# Substitutions in a minibinder against CheY

The target is the chemotaxis response regulator CheY from Planctomycetota.

Target sequence: MSKPVILCIDDQREVLAALIKDLEPFAEFFDIIDAENAEDAGAVLDDMIDRGMPVALIISDHVMPGITGVALLTQIRSRGDLPHTRKLLLTGLATHEDTIRAINEAAIDQYIAKPWHADQLHETVGRLVTQYILDVYPDSYQPFLPILNQDVILDRMQHGQGPHGDR

Starting binder sequence: SRFASRAEARAWFREHQREQYDRFARAGFRRAFARERGERGFDEAEFEAAYEREFERHLDDLVELVMN

Folding the sequences together gives this model.
């Protein structure tokens, strides 16, 4: 089984390096790949799909030259070829109604305010990749258990998406 | 907002987003479109119509983000 991908998108190399460092706990179970802009991200996604590599999570910065993170994540939804991929927005702007609207309209699963804390990032990414793994590998998620979020697993069992719900 | 109306914003996005959107989204949309139809296949006119509808929906999303 190919390791699912976490794609990180930010035009600032220093931010990408810090993000990848803080995602190190996931690297045993996920391939962490970066892109510096929307064009590179699109090429990476097409390449991964052509190689049959699953994409679990896309983490995008909001403020970037040419296109905002919200617009980019909306275009990812419009592609339709990544139906289970989770989407996380990193934003330096205050999270008001504009951010809530962006989540609803772009189908963004979560956001984190920059600068992030490593513990917050780990918890958020853990929840999102757990949702992905349970959606895509409902009968074969056990190899991922060391990094999966226990609260997400329990919630799925109680609300009918886990092993009990399928029976 | 930098735009005086929703129609002005939408026209601006249609003109300035078309090329980038096509490079980013078209191949992926085609893959999803084909997968949904399975072995039945599809004709190109049906694909083009669906793709254009999705682009127009994307423009509506962008207008909402900048006007509200």
């Amino acid at each position: 089984m190919s390791k699912p991908v976490i794609l990180c998108i930010d035009d600032q190399r220093e931010v990408l390096a810090a993000l990848i460092k803080d995602l190190e706990p996931f690297a045993e179970f996920f391939d962490i790949i970066d892109a510096e802009n929307a064009e590179d991200a699109g090429a990476v996604l097409d390449d991964m799909i052509d190689r049959g590599m699953p994409v679990a999570l896309i983490i995008s910065d909001h403020v970037m030259p040419g296109i905002t993170g919200v617009a980019l994540l909306t275009q990812i939804r419009s592609r339709g070829d990544l139906p289970h991929t989770r989407k996380l927005l990193l934003t330096g702007l205050a999270t008001h109604e504009d951010t809530i609207r962006a989540i609803n309209e772009a189908a963004i699963d979560q956001y984190i305010a920059k600068p992030w804390h490593a513990d917050q990032l780990h918890e958020t990414v853990g929840r999102l990749v757990t949702q992905y793994i349970l959606d895509v590998y409902p009968d074969s998620y056990q190899p991922f258990l060391p990094i999966l979020n226990q609260d997400v697993i329990l919630d799925r069992m109680q609300h009918g998406q886990g092993p009990h719900g399928d029976r | 907002s930098r735009f005086a109306s929703r129609a002005e914003a939408r026209a601006w996005f249609r003109e300035h987003q078309r090329e980038q959107y096509d490079r980013f989204a078209r191949a992926g949309f085609r893959r999803a479109f084909a997968r949904e139809r399975g072995e039945r296949g599809f004709d190109e006119a049906e694909f083009e119509a669906a793709y254009e509808r999705e682009f127009e929906r994307h423009l509506d999303d962008l207008v909402e983000l900048v006007m509200n």

All structures and outcomes here are computed predictions, not measurements, and real binding may differ.

Trial 1. D61N and E64K change two acids on the binder's second helix. D61 rests on target T74 and forms a salt bridge with target R77, while E64 sits near the like charge of target E105. The pair seems to diminish predicted affinity sharply. The variant cannot be placed reliably on the target, so there are no new contacts to read. Losing the salt bridge may outweigh any relief of repulsion.

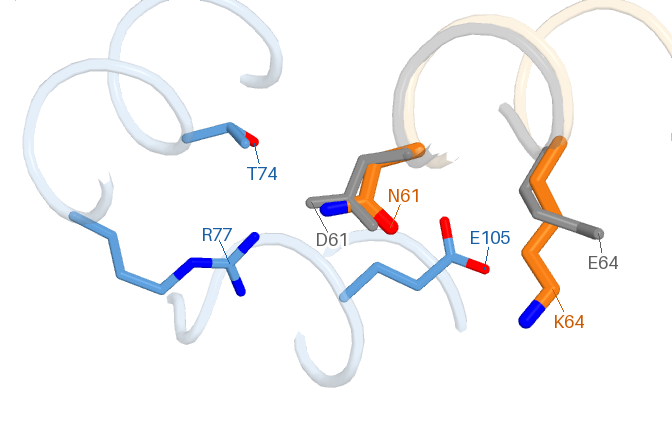
D61N and E64K overlaid on the parent pose near target T74, R77 and E105, with old side chains gray, new ones orange and target residues blue. Here and below, any dashes link polar atoms that lie close in one sampled model; the text follows the consensus of the predictions, so the two can differ.

Trial 2. F24Y and G28H lie in the binder's first helix. F24 nestles among target G42, L72, Q75, I76 and R79, and G28 just grazes target R79 and D81. This binder is predicted to hold the target far more loosely, and no dependable complex emerges. The added hydroxyl may suit that largely nonpolar patch poorly, or histidine may need room that glycine does not.

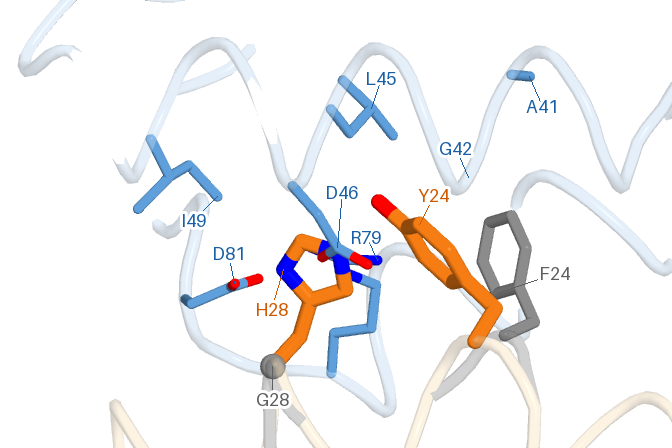
F24Y and G28H overlaid on the parent pose near target G42, D46, R79 and D81.

Trial 3. G28A comes with N68D at the binder's C-terminus. Both original residues make only glancing contact, G28 with target R79 and D81, and N68 with target D98 and R101. In this variant, modelled recognition of the target is much poorer, and its position is uncertain. Even a methyl group may be too much at position 28, although the new terminal acid could also contribute.

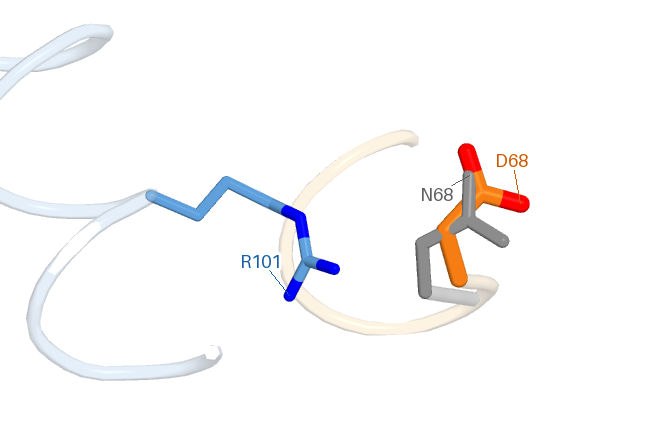
N68D overlaid on the parent pose beside target R101.

Trial 4. Y21F removes the hydroxyl from a ring lying against target Q75 and S78, and F24R replaces the ring beside target L72 and I76. Predicted affinity worsens greatly, with no trustworthy arrangement of the two chains. I suspect the arginine, which would bring a long, charged side chain against nonpolar surface and close to target R79.

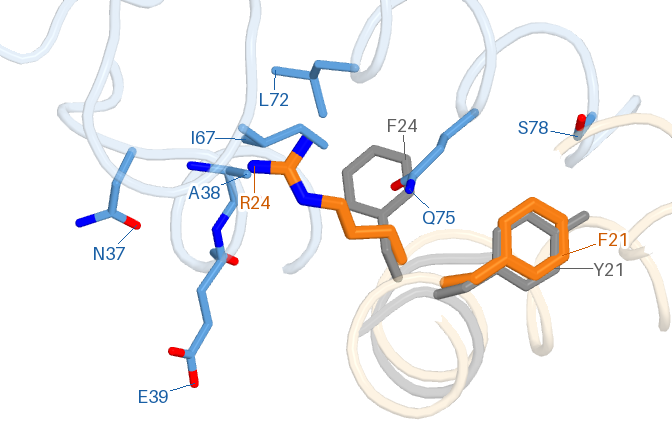
F24R and Y21F overlaid on the parent pose near target E39, L72, Q75 and S78.

Trial 5. F24H alters the same ring, and L65Y replaces a second-helix leucine that touches target V70 and A102. The likely effect is that binding gets much weaker. The model settles on no clear binding mode. A polar ring may be a poor match at position 24, or tyrosine may be too bulky at 65.

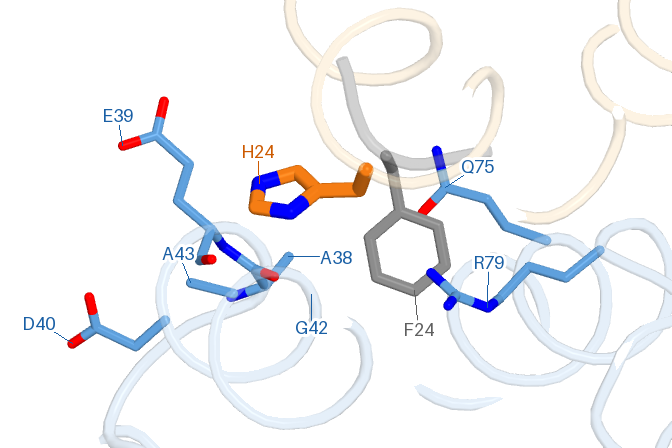
F24H with target E39, G42, Q75 and R79.

Trial 6. E54D shortens an acid that hydrogen-bonds to target S78, and D61E lengthens the one paired with target R77. Built from the parent sequence, this variant is predicted to be by far the weaker binder, and its contacts cannot be trusted. Charge is unchanged, so geometry is the likelier cause: aspartate at 54 may fall short of target S78.

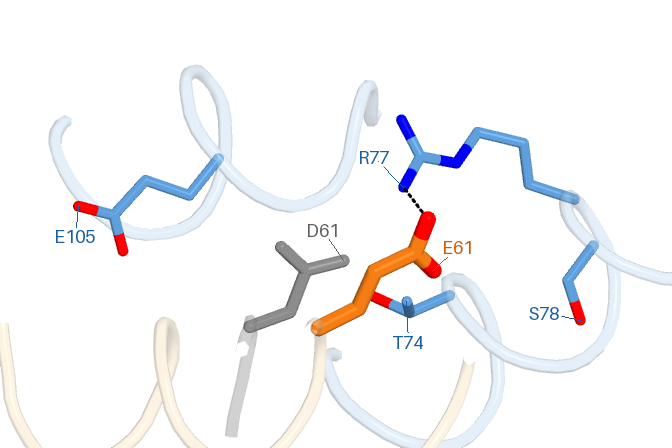
D61E with target T74, R77, S78 and E105.

Trial 7. A25F enlarges a first-helix residue that only brushes target Q75 and R79, while D61H replaces the acid against target T74 and R77. Together they seem to cut predicted affinity severely, leaving the binder without a convincing placement. A phenyl ring may not fit where alanine sits, and the salt bridge is presumably lost too.

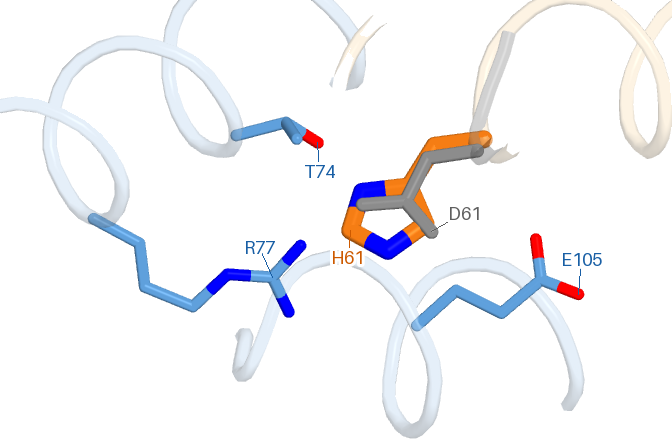
D61H overlaid on the parent pose near target T74, R77 and E105.

Trial 8. G28A, at the glycine skimming target R79 and D81, is now paired with H58Y, at a second-helix histidine lying on target T74 and Q75. Computed recognition is far poorer in this variant, and the complex is ill defined. Every replacement of G28 so far accompanies a large loss, which suggests tight space or a backbone shape that favors glycine, though none is made alone.

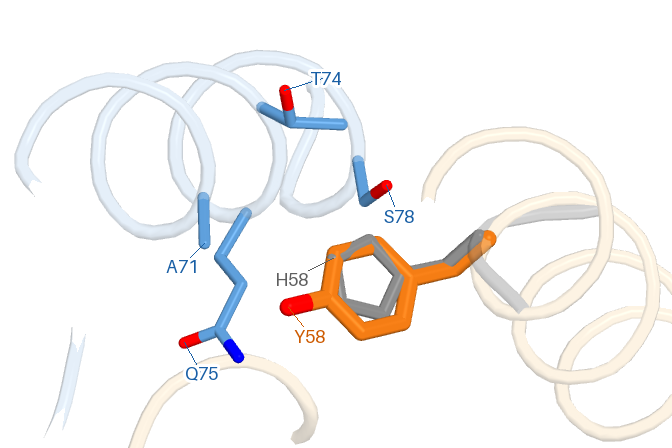
H58Y overlaid on the parent pose near target A71, T74, Q75 and S78.

Trial 9. Q20G removes a first-helix side chain that hydrogen-bonds to target Q75, and R57I removes a second-helix positive charge near target R77. Expected affinity falls steeply, and no reliable pose results. Glycine gives up the side-chain contact and may loosen the helix, perhaps swamping any benefit from reduced repulsion.

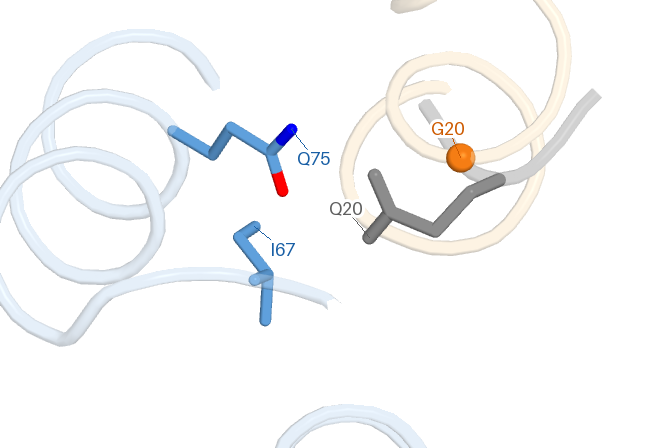
Q20G with target I67 and Q75.

Trial 10. A27S adds a hydroxyl to a first-helix residue with no lasting target contact, and L65M replaces the leucine on target V70 and A102. The likely effect is that binding gets stronger. S27 now hydrogen-bonds to target D46, while M65 keeps target V70 and touches I103 in place of A102. The new polar anchor, the flexibility of methionine or both could explain the gain. This variant becomes the parent sequence.

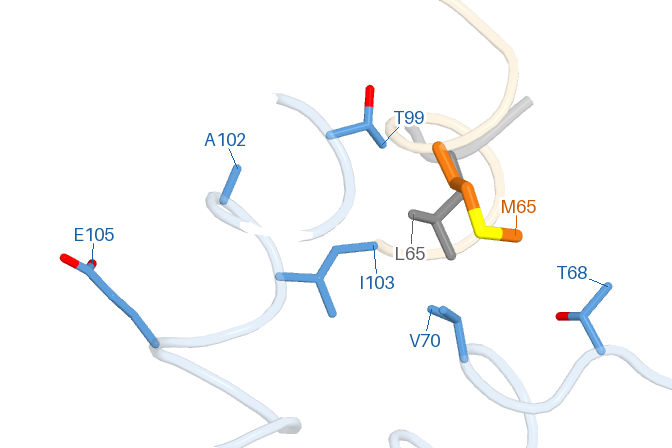
L65M with target V70, A102 and I103.

Trial 11. R57Y and D61H both fall on the second helix. In the new parent sequence, R57 has no consistent partner and D61 leans on target T74. The variant is predicted to be much the weaker binder. Y57 stays unengaged, but H61 contacts target T74, R77 and E105, hydrogen-bonding to R77 and the E105 backbone. Meanwhile binder H58 loses a hydrogen bond to target Q75. These contacts do not readily explain so large a drop, though position 61 may need its negative charge.

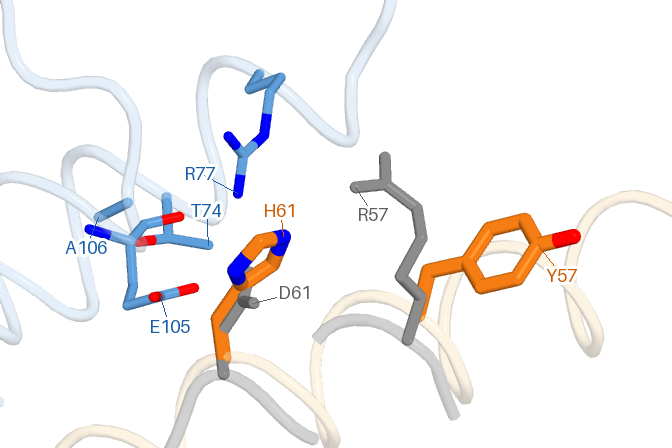
D61H and R57Y with target T74, R77, E105 and A106.

Trial 12. Y21F, at the ring on target Q75 and S78, is combined with F24T, at the ring touching target A41, G42, L72, Q75, I76 and R79. The pair seems to enhance predicted affinity. F21 keeps the tyrosine's partners. T24 lies against target Q75 and I76, retains the backbone hydrogen bond with R79 and adds a hydrogen bond to Q75. Elsewhere, binder Q20 loses its hydrogen bond to target Q75, and binder D61 comes off target T74. Position 24 evidently needs no ring, and a compact side chain that can bond to target Q75 may fit where larger polar ones do not. Neither substitution can be credited alone, and both join the parent sequence.

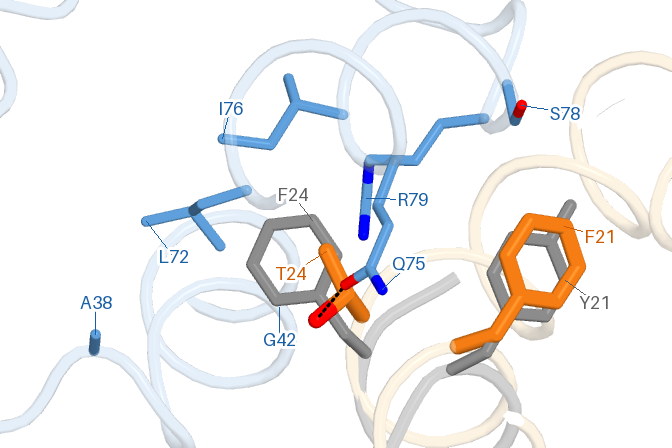
F24T and Y21F with target L72, Q75, I76, S78 and R79.

Trial 13. R31T and A32L change neighbors on the first helix. R31 forms salt bridges with target D46, D50 and D81 and lies along I49, while A32 sits against target G80 and D81. This binder is expected to hold the target far more loosely, and it finds no well-defined position. Threonine can supply neither the reach nor the charge that this acidic cluster probably needs, and leucine may crowd the target loop.

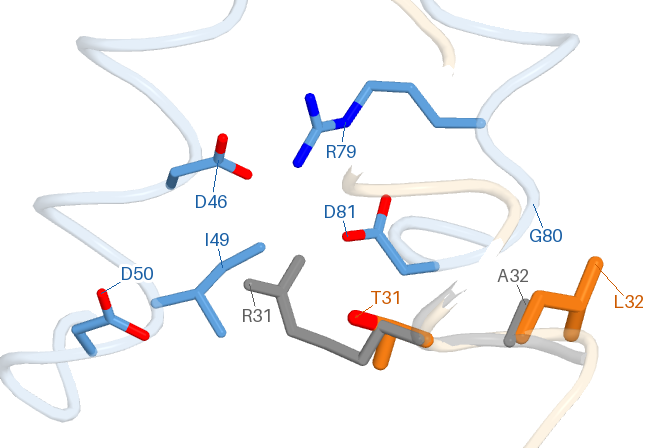
R31T and A32L overlaid on the parent pose near target D46, I49, D50, G80 and D81.

Trial 14. R57Q changes the unengaged arginine, and H58F replaces the histidine on target T74 and Q75. In this variant, predicted recognition is essentially intact. Q57 finds no stable partner, and F58 covers the same residues as histidine. Binder L62 gains contact with target A71 and binder E64 a backbone hydrogen bond with target R101, but binder D61 approaches the like charge of target E105. These shifts may cancel out. The parent sequence is kept.

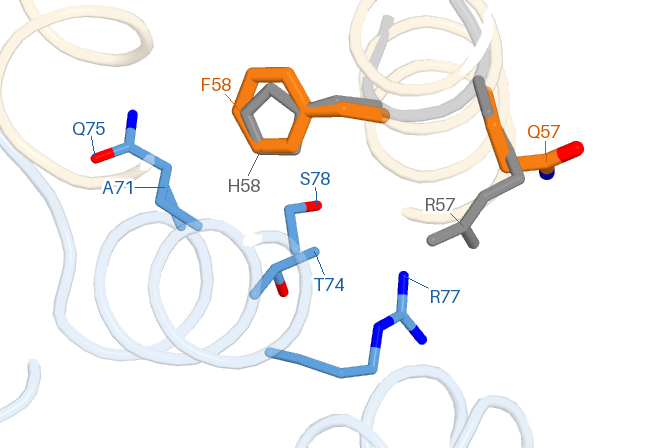
H58F and R57Q with target A71, T74, Q75 and R77.

Trial 15. A25S replaces an alanine that now rests on target S78, and D61E extends the acid salt-bridged to target R77. Computed affinity is roughly maintained. S25 hydrogen-bonds to the backbone of target Q75, and E61 preserves the salt bridge. The new bond may only repay the cost of stripping water from the hydroxyl. Neither substitution is carried forward.

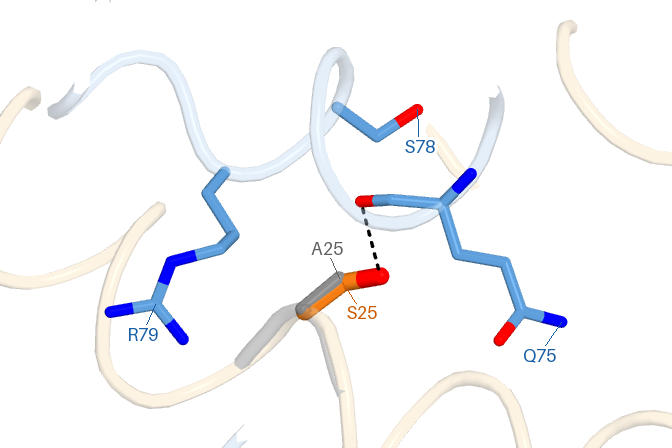
A25S with target Q75, S78 and R79.

Trial 16. A25F and D61E alter the same two residues, the alanine on target S78 and the acid paired with target R77. The likely effect is that binding gets much weaker, and the model offers no credible complex. Only position 25 differs from trial 15, so the loss points to phenylalanine, which is probably too large to fit against the target helix.

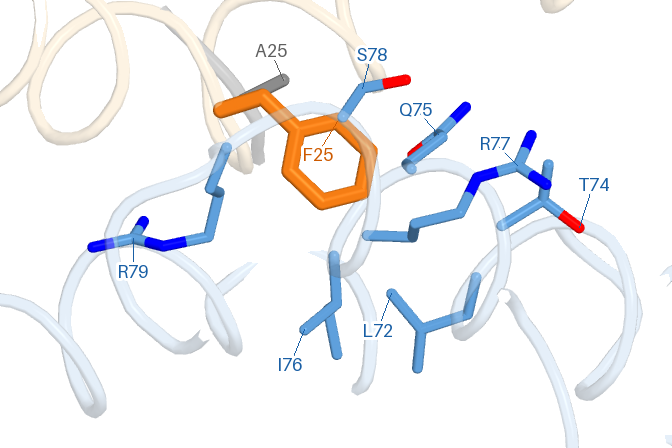
A25F overlaid on the parent pose near target Q75, I76, S78 and R79.

The best design overall comes from trial 12 and carries Y21F, F24T, A27S and L65M. It is predicted to bind far better than the starting design, with a confidently modelled interface.

Final binder sequence: SRFASRAEARAWFREHQREQFDRTARSGFRRAFARERGERGFDEAEFEAAYEREFERHLDDLVEMVMN

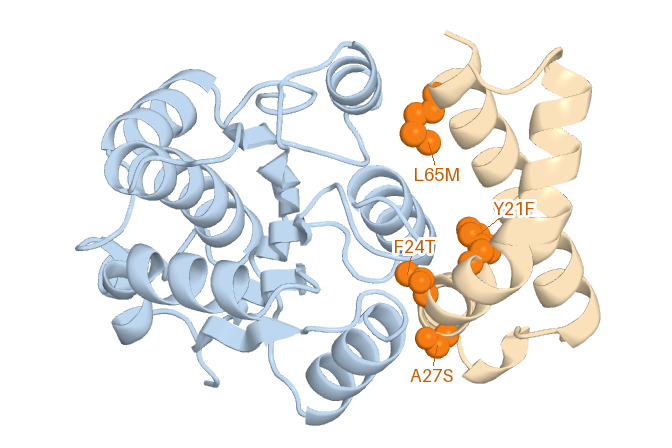
The whole final complex, with the target pale blue, the binder pale orange and side chains that differ from the start as orange spheres.

The predictions favor a binder that lays two helices against the target helix running from V70 to R79. Target Q75 is the hub, with hydrogen bonds from binder Q17 and T24 and the rings of binder F21 and H58 alongside. Phenylalanine also appears acceptable at 58. The target's acidic patch of D46, D50 and D81 favors a long cation at binder position 31, with serine at 27 bonding to target D46, while binder F29 pairs backbone to backbone with target R79. On the second helix, the favored residues are glutamate at 54 for target S78, an acid of either length at 61 for target R77, and a flexible nonpolar side chain at 65 for target V70.

The clearest thing to avoid is bulk at binder position 25, where alanine or serine fits. The predictions also lean toward keeping glycine at 28 and alanine at 32, and away from large polar side chains at 24, glycine at 20 and loss of charge at 31 or 61. Those preferences are less certain, because each rests on substitutions made in pairs.